# An antibody Fv against excinuclease ABC subunit C

The starting design was an antibody Fv that sat across helices and loops of excinuclease ABC subunit C from the Bacteroidota/Chlorobiota group, mostly near the C-terminal end of the sequence shown. Every structure and binding outcome here was computed rather than measured.

Target: MAHSVYILQSEENGRYCVGRSQNPERRVEHHNSTSTGFTARCRPWRLVFQQEFSTKDEAIQAEKLLKGWKSRKMTRYVVEGTIDLEERIGDT

Starting design: VH: EVQLQESGPSLVKPSQTLSLTCSVTGVSVALLYNNWIRKFPGNKFEYMGYINDAGNLYYNPSLKSRISFTRDTSKNQFYLKLNSVTTEDTATYYCAIAALRIWGAGTTVTVSS VL: DVVMTQSPVSLPVSLGDQASISCRSSQSLLRSNGDNYLHWFLQKPGQSPKLLIYKASNRDSGVPDRFSGSGSGTDFTFKISRVEAEDLGVYFCFQKTHSPGTFGGGTKLEIK

Predicted starting complex, target first:
């Protein structure tokens, strides 16, 4: 069963949203249809990165690493390919 | 824009230590796996190893007794030392990051008496 | 070390032809996670290597869709559907399933 880490970017203000899903395309539709709070104020969201992991544990580790940086710059490095999440979790 | 450039001597005598520098712009070396690869005459590549973002080291066992990696985050550089070189160490040396997606231009080192 | 055997060593083509390059490993490259850590690089004359395909079949960002990879276990294939002049150079497979990672001997793609 495939598990993806994804990154959305707000077209309104450039902020990122990081998540984990089996269907990132459906998740971006959900974020764009949400009517409340921060997520609504940042619509529309664009899917700018996804990486599929073959195991749930790998995807959880990658999501935790990405969120744990709490850094827009580090997230941009992942989107741009400067940092590879799979390499950073030590799978290879 | 992220760029890497190797530097060091082009000629080294047998039994000496080869020292190379990889200079990085556009990203901190402290955030990355910092890799060394070399290409021998005849299109044969050898993966030499890495120093990663945590400071952990991997050395190819074929080189383990002779090789060391270090880095200097204030200069944004990482380094290769290869001891006791022979003519068989003649190669083009590359540094690379981002799971081997971003490479330097390479520097050719000849080991000759 | 895992031995990577590429064929052919030299592949002369005309522009617009399809090209196919084989890479065979001395050990299975399939990991328990279901991935084959087999990558394809192109080194053009006077340039450093460029990653084209990672984990057997995934195109790296910005790589044209005329490039593809397939295979699993010990036998892998790299294909160019329509060769263009900028595709000329030496292609290398690289395995990272086993330590140390090892490269194939290269396939030179050149014009007839």
């Amino acid at each position: 069963m495939a598990h993806s880490v994804y990154i959305l970017q707000s077209e309104e203000n450039g902020r990122y949203c990081v998540g984990r899903s089996q269907n990132p395309e459906r998740r971006v539709e959900h974020h764009n249809s949400t009517s409340t709070g921060f997520t609504a104020r940042c619509r529309p969201w664009r899917l700018v990165f996804q990486q599929e992991f073959s195991t749930k544990d790998e995807a959880i580790q990658a999501e935790k690493l990405l969120k744990g940086w709490k850094s827009r710059k580090m997230t941009r490095y992942v989107v741009e390919g400067t940092i590879d999440l799979e390499e950073r979790i030590g799978d290879t | 824009e992220v760029q890497l450039q190797e530097s060091g001597p082009s000629l080294v005598k047998p039994s000496q230590t080869l020292s190379l520098t990889c200079s990085v712009t556009g990203v901190s070396v402290a955030l990355l796996y910092n890799n060394w690869i070399r290409k021998f005459p005849g299109n044969k590549f050898e993966y030499m190893g890495y120093i990663n973002d945590a400071g952990n080291l991997y050395y190819n066992p074929s080189l383990k007794s002779r090789i060391s990696f270090t880095r200097d985050t204030s200069k944004n550089q990482f380094y290769l030392k290869l001891n006791s070189v022979t003519t068989e160490d003649t190669a083009t040396y590359y540094c690379a990051i981002a799971a081997l997606r971003i490479w330097g231009a390479g520097t050719t080192v000849t080991v000759s008496s | 070390d895992v031995v990577m055997t590429q064929s052919p060593v030299s592949l002369p083509v005309s522009l617009g032809d399809q090209a196919s390059i084989s890479c065979r490993s001395s050990q299975s490259l399939l990991r328990s996670n279901g991935d084959n850590y087999l990558h394809w690089f192109l080194q053009k004359p006077g340039q450093s290597p460029k990653l084209l395909i990672y984990k057997a079949s995934n195109r790296d960002s910005g790589v044209p869709d005329r490039f593809s990879g397939s295979g699993s276990g010990t036998d892998f294939t790299f294909k160019i559907s329509r060769v263009e002049a900028e595709d000329l150079g030496v292609y290398f497979c690289f395995q990272k399933t086993h330590s140390p990672g090892t490269f194939g001997g290269g396939t030179k793609l050149e014009i007839k």

Numbering is sequential along each chain and follows no antibody scheme. Heavy-chain Val2, Val27, Leu31 and Ala98 covered a patch formed by target Met74, Tyr77 and Thr82. Much of the remaining site was acidic: heavy-chain Arg101 paired with target Asp84, heavy-chain Tyr33 and Ala99 met target Glu87, and light-chain Tyr37 and Lys55 held target Glu86. The charges were reversed at target Arg88, which paired with heavy-chain Asp53. Each step edited the baseline, meaning the best design so far.

## The loops around the target's C-terminal stretch

With heavy-chain Ala98Tyr, the Fv was predicted to associate far less readily than the baseline. This CDR-H3 alanine had rested against target Thr82, and the variant could not be placed with confidence. A phenol ring probably needed more room than the methyl group had occupied.

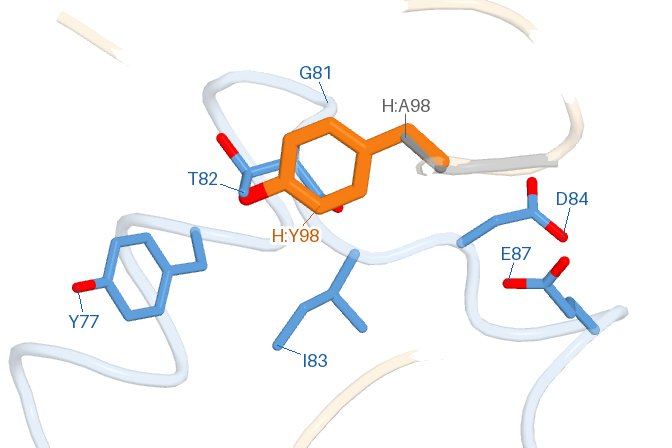
Heavy-chain Ala98Tyr overlaid on the baseline pose near target Thr82 and Asp84, with the old side chain gray, the new one orange and target residues blue. Dashes in these pictures mark polar contacts in a single prediction; the text counts only contacts that most of the models share.

In the light-chain Arg31Glu variant, the modelled hold on the target was far weaker. The CDR-L1 arginine had only grazed target Asp91 and Thr92, so direct contacts explained little, and no reliable pose emerged. Reversing a positive charge beside an acidic surface may have been the cost.

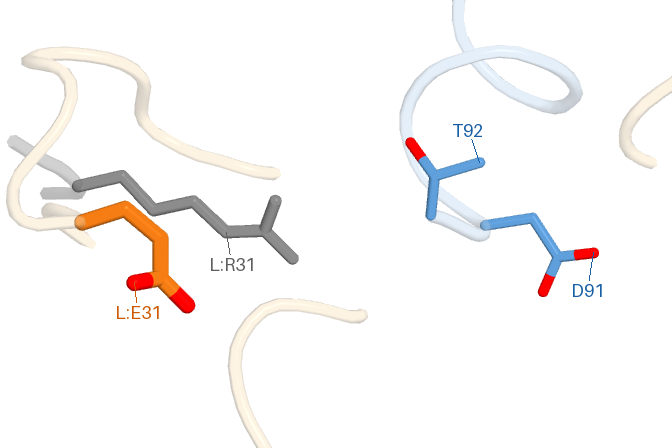
Light-chain Arg31Glu beside target Asp91 and Thr92.

The heavy-chain Tyr33Gln variant was predicted to bind far less tightly than the baseline. The CDR-H1 ring had lain against target Glu87. Glutamine's placement was uncertain, but it presumably gave up that packing without offering a complementary charge.

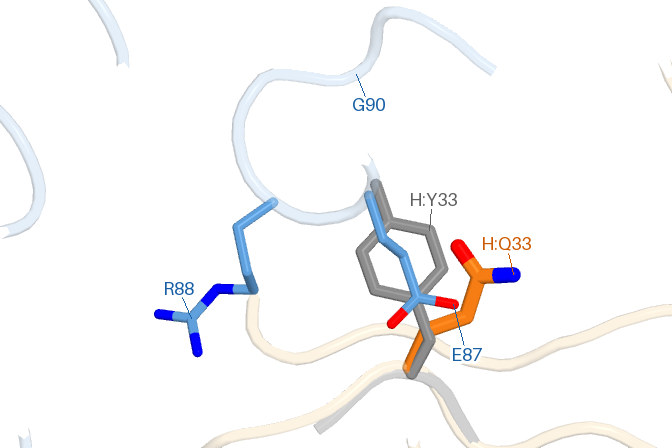
Heavy-chain Tyr33Gln on the baseline pose, near target Glu87 and Arg88.

Light-chain Lys55Asn made the computed association much less favorable. The CDR-L2 lysine had packed against target Glu86 and formed a salt bridge with it. The variant had no dependable pose, though a short, neutral asparagine could not have preserved that ion pair.

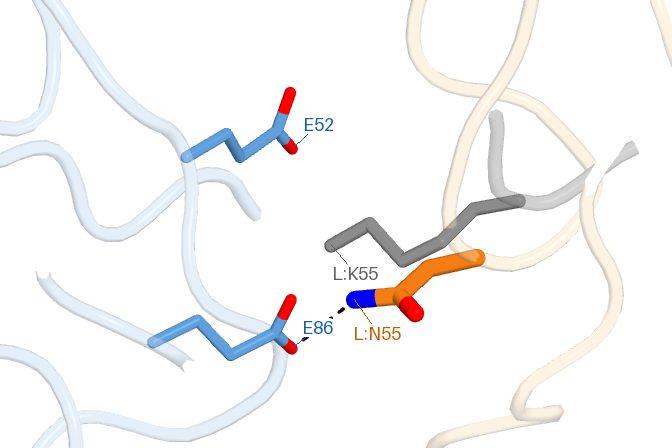
Light-chain Lys55Asn with target Glu52 and Glu86.

Heavy-chain Ala99Val greatly weakened the predicted hold. This CDR-H3 alanine had sat against target Asp84 and made a backbone hydrogen bond with target Glu87. The new contacts were unresolved; a branched side chain may have prevented such a close approach.

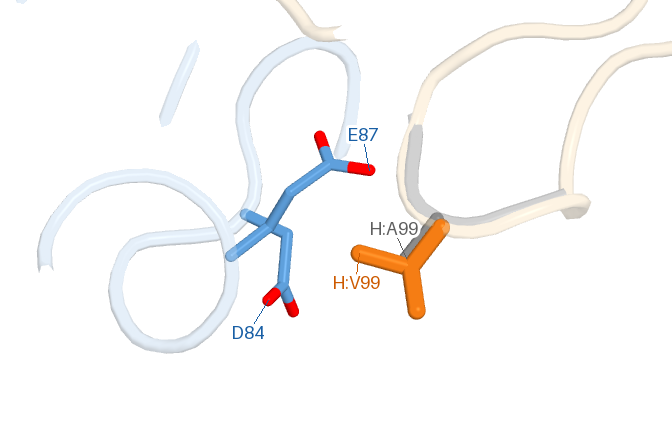
Heavy-chain Ala99Val on the baseline pose, beside target Asp84 and Glu87.

## CDR-H1 and the light-chain rim

The complex carrying heavy-chain Leu31Pro was modelled as far looser than the baseline. Leucine had covered target Met74 and Tyr77, with a backbone hydrogen bond to target Arg88. No convincing pose survived, perhaps because proline's ring constrained the backbone where that bond formed.

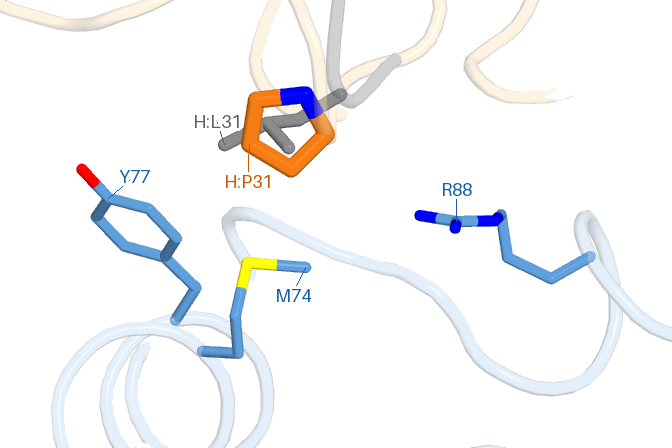
Heavy-chain Leu31Pro with target Met74, Tyr77 and Arg88.

With light-chain Arg31Ser, the Fv was expected to associate far less readily. The arginine's slight contact with target Asp91 and Thr92 gave way to an uncertain pose. Since neutral serine also fared badly, repulsion alone could not explain this position, and the arginine's charge or reach seemed to matter.

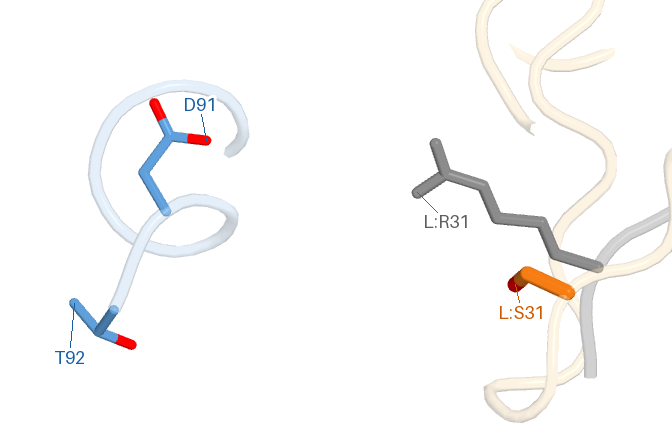
Light-chain Arg31Ser beside target Asp91 and Thr92.

In the heavy-chain Tyr33Asp variant, the computed hold was far weaker. The ring that had met target Glu87 was gone, and the Fv could not be reliably positioned. Aspartate probably lost packing, as suspected for glutamine, while also setting one carboxylate near another.

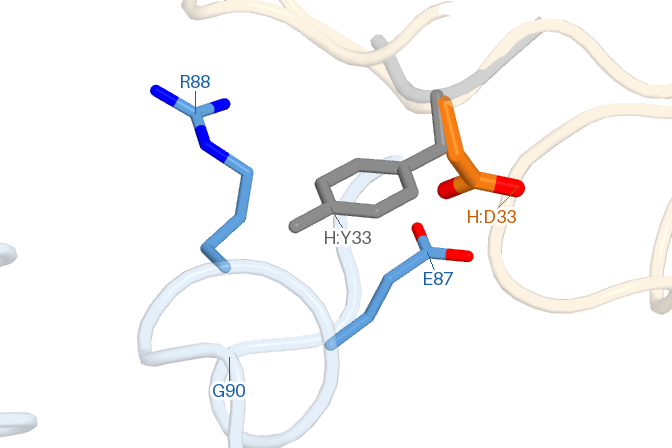
Heavy-chain Tyr33Asp on the baseline pose, near target Glu87 and Arg88.

The light-chain Asp35Leu variant was predicted to bind less tightly. The CDR-L1 aspartate had hydrogen-bonded to target Ser54 despite lying near the like charge of target Glu86. Leucine's contacts remained unclear, but losing the bond apparently outweighed any relief from repulsion.

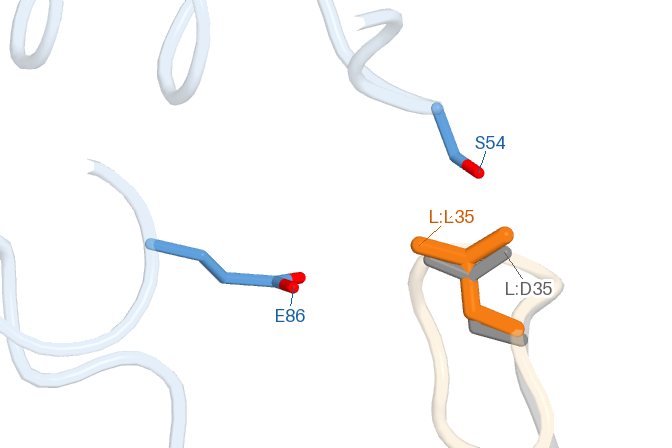
Light-chain Asp35Leu on the baseline pose, near target Ser54 and Glu86.

The next step combined heavy-chain Leu31Phe and Tyr33Asp, and predicted association fell sharply. The original residues had contacted target Met74, Tyr77, Glu87 and Arg88; their replacements gave no trustworthy pose. Because Tyr33Asp had been very costly alone, this said little about phenylalanine.

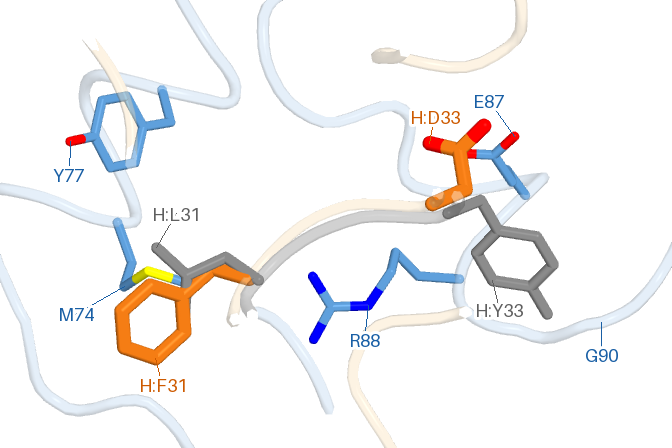
Heavy-chain Leu31Phe and Tyr33Asp on the baseline pose, with target Met74, Tyr77, Glu87 and Arg88.

Light-chain Lys55Arg weakened the modelled hold. The loss was smaller than with asparagine, suggesting that positive charge helped near target Glu86, while lysine's slimmer tip suited the salt bridge better. The arginine's pose was uncertain, however. The starting design remained the baseline.

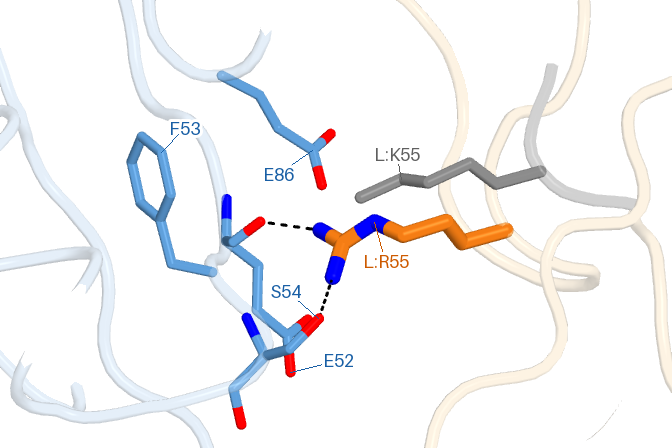
Light-chain Lys55Arg with target Glu52, Ser54 and Glu86.

The heavy-chain Leu31Val variant was predicted to bind more tightly and became the baseline. Valine kept both the packing against target Met74 and Tyr77 and the backbone bond to target Arg88. Elsewhere, heavy-chain Tyr33 gained packing and a hydrogen bond with target Asp91, and light-chain Asn33 settled against target Glu58, while heavy-chain Asp53 lost its packing against target Arg88. The shorter hydrophobe may have let the Fv seat differently.

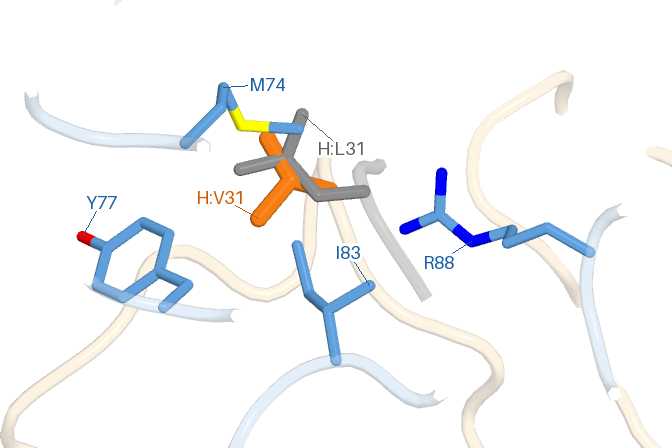
Heavy-chain Leu31Val among target Met74, Tyr77, Ile83 and Arg88.

With heavy-chain Ser28Pro, the Fv was expected to associate about as readily as the baseline. Serine had only brushed target Tyr77, whereas proline lay against it. Heavy-chain Val2 and Val31 also picked up contacts with target Thr82 and Ile83, respectively. The added packing brought no clear benefit, and the edit was not kept.

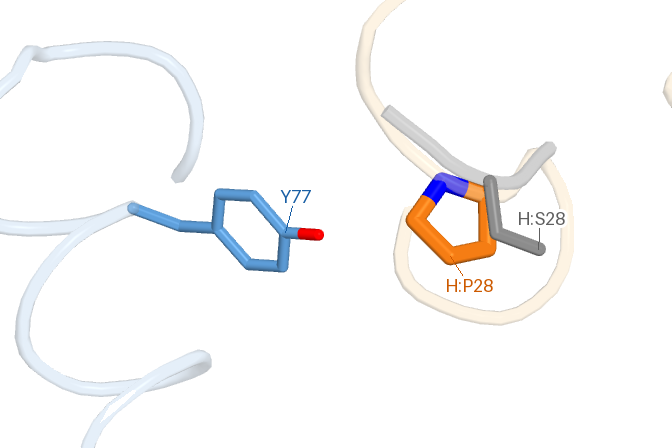
Heavy-chain Ser28Pro beside target Tyr77.

Light-chain Asp35Glu and Tyr37Gln together left the predicted hold weaker, and neither was retained. Glutamate kept the hydrogen bond to target Ser54 and added packing there, but stayed near the negative charge of target Glu86. Glutamine scarcely reached that same target glutamate, which tyrosine had both packed against and hydrogen-bonded. Light-chain Asn33 also lost its packing against target Glu58. Losing the tyrosine was a plausible cause, though the edits were not tested separately.

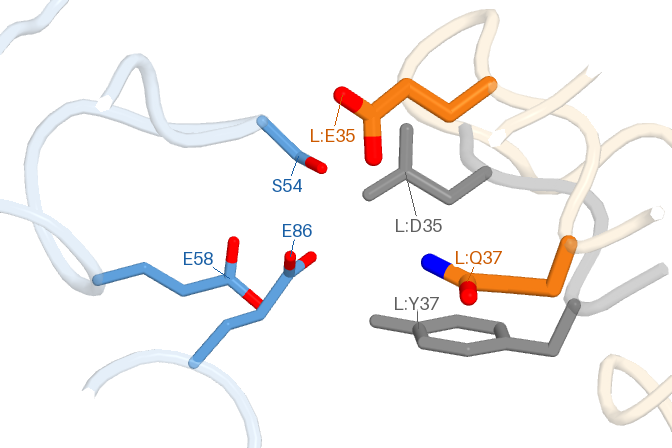
Light-chain Asp35Glu and Tyr37Gln with target Ser54, Glu58 and Glu86.

## CDR-H1 and CDR-H2, from target Tyr77 to Asp91

The complex with heavy-chain Leu32Phe and Tyr50Asp was computed to be far looser, and both edits were dropped. The leucine had made only glancing contact with target Thr82 and Arg88, while the tyrosine had hydrogen-bonded to target Asp91. Without a credible pose, crowding by phenylalanine could not be distinguished from the cost of putting an acid near that target aspartate.

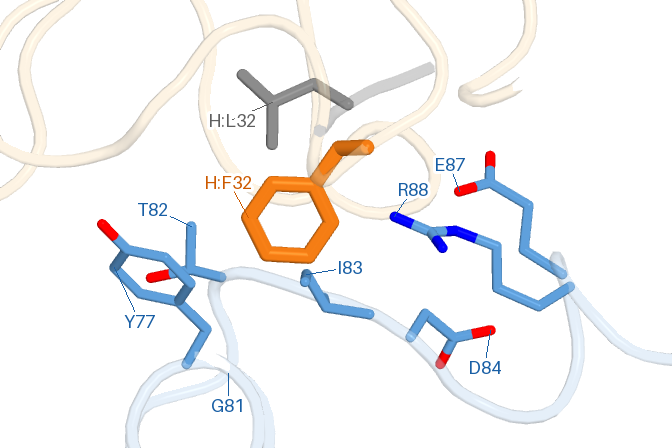
Heavy-chain Leu32Phe on the baseline pose, near target Thr82, Glu87 and Arg88.

With heavy-chain Asn34Leu and Asp53Tyr, the Fv was predicted to associate far more readily, and both edits joined the baseline. Neither asparagine nor leucine at heavy-chain position 34 touched the target consistently. In CDR-H2, tyrosine replaced the salt bridge to target Arg88 with packing, and heavy-chain Val2 gained contact with target Thr82. An aromatic ring can lie favorably against arginine, but leucine might also have supported CDR-H1 from within, so the credit belonged to the pair.

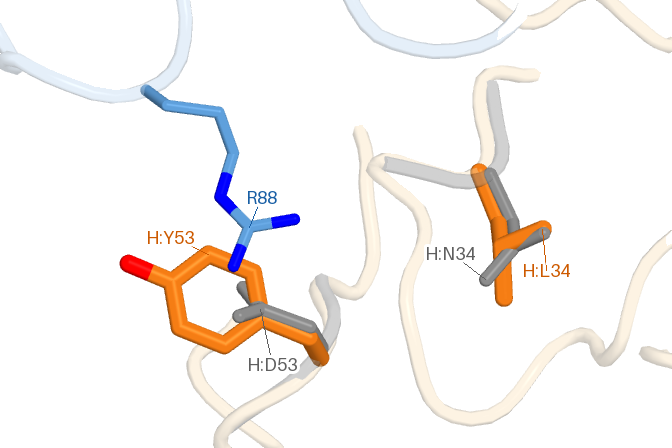
Heavy-chain Asn34Leu and Asp53Tyr with target Arg88.

Heavy-chain Ser28Pro, repeated on this baseline, left the modelled hold essentially unchanged. Proline again turned a faint contact with target Tyr77 into packing, which suggested that extra contact here counted for little. Serine stayed.

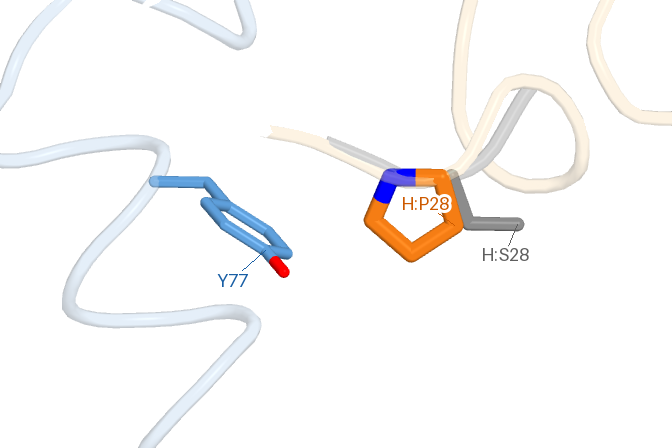
Heavy-chain Ser28Pro next to target Tyr77.

The heavy-chain Tyr33Lys variant was predicted to bind more tightly and was carried forward. In this baseline, tyrosine had rested against target Glu87 and Arg88. Lysine lay along target Glu87 and Asp91 and formed a salt bridge with the latter, although heavy-chain Ala98 lost its packing against target Thr82. Lysine apparently supplied both a long packing surface and a positive charge, a combination that glutamine and aspartate lacked, though those had been tested in the starting design.

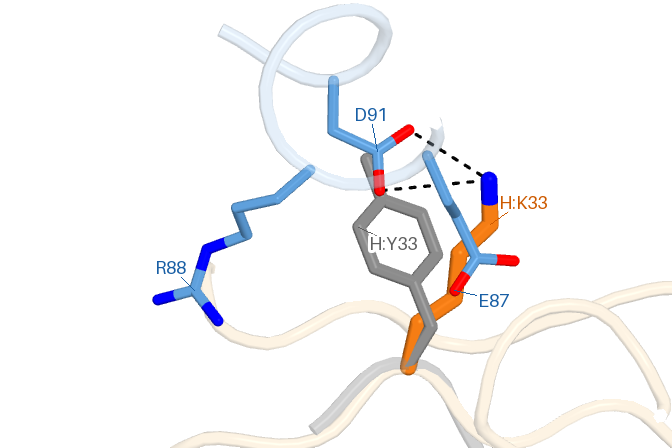
Heavy-chain Tyr33Lys with target Glu87, Arg88 and Asp91.

## The whole interface

The best design carried heavy-chain Leu31Val, Tyr33Lys, Asn34Leu and Asp53Tyr, with the light chain unchanged. Its interface was modelled with confidence, and its predicted binding was far stronger than at the start.

Final design: VH: EVQLQESGPSLVKPSQTLSLTCSVTGVSVAVLKLNWIRKFPGNKFEYMGYINYAGNLYYNPSLKSRISFTRDTSKNQFYLKLNSVTTEDTATYYCAIAALRIWGAGTTVTVSS VL: DVVMTQSPVSLPVSLGDQASISCRSSQSLLRSNGDNYLHWFLQKPGQSPKLLIYKASNRDSGVPDRFSGSGSGTDFTFKISRVEAEDLGVYFCFQKTHSPGTFGGGTKLEIK

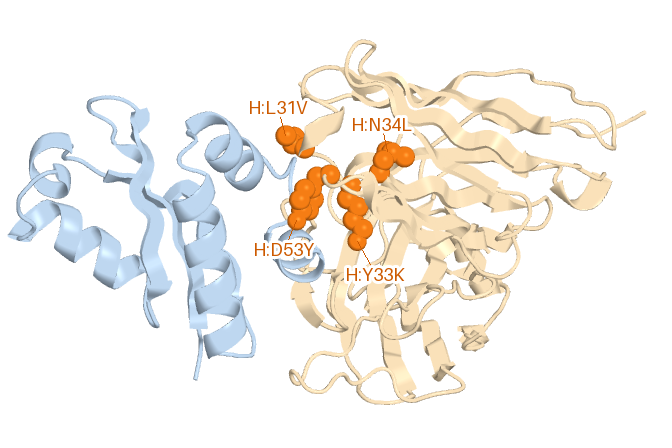
The whole final complex, with the target pale blue, the Fv pale orange and side chains that differ from the start as orange spheres.

The predictions favored positive side chains facing the target's acids: heavy-chain Lys33 at target Glu87 and Asp91, light-chain Lys55 at target Glu86, and light-chain Arg31 at the rim. Heavy-chain Arg101 paired with target Asp84 but was never varied. Hydrogen bonds from light-chain Asp35 to target Ser54 and from light-chain Tyr37 to target Glu86 also appeared worth keeping.

For packing, they favored a compact hydrophobe at heavy-chain position 31 against target Met74 and Tyr77, small residues at heavy-chain positions 98 and 99, and heavy-chain Tyr53 against target Arg88, tested only alongside heavy-chain Leu34. They disfavored bulk at those CDR-H3 alanines, proline at heavy-chain position 31, glutamine or aspartate at heavy-chain position 33, and replacing light-chain Arg31 or Lys55, even when the lysine became another basic residue.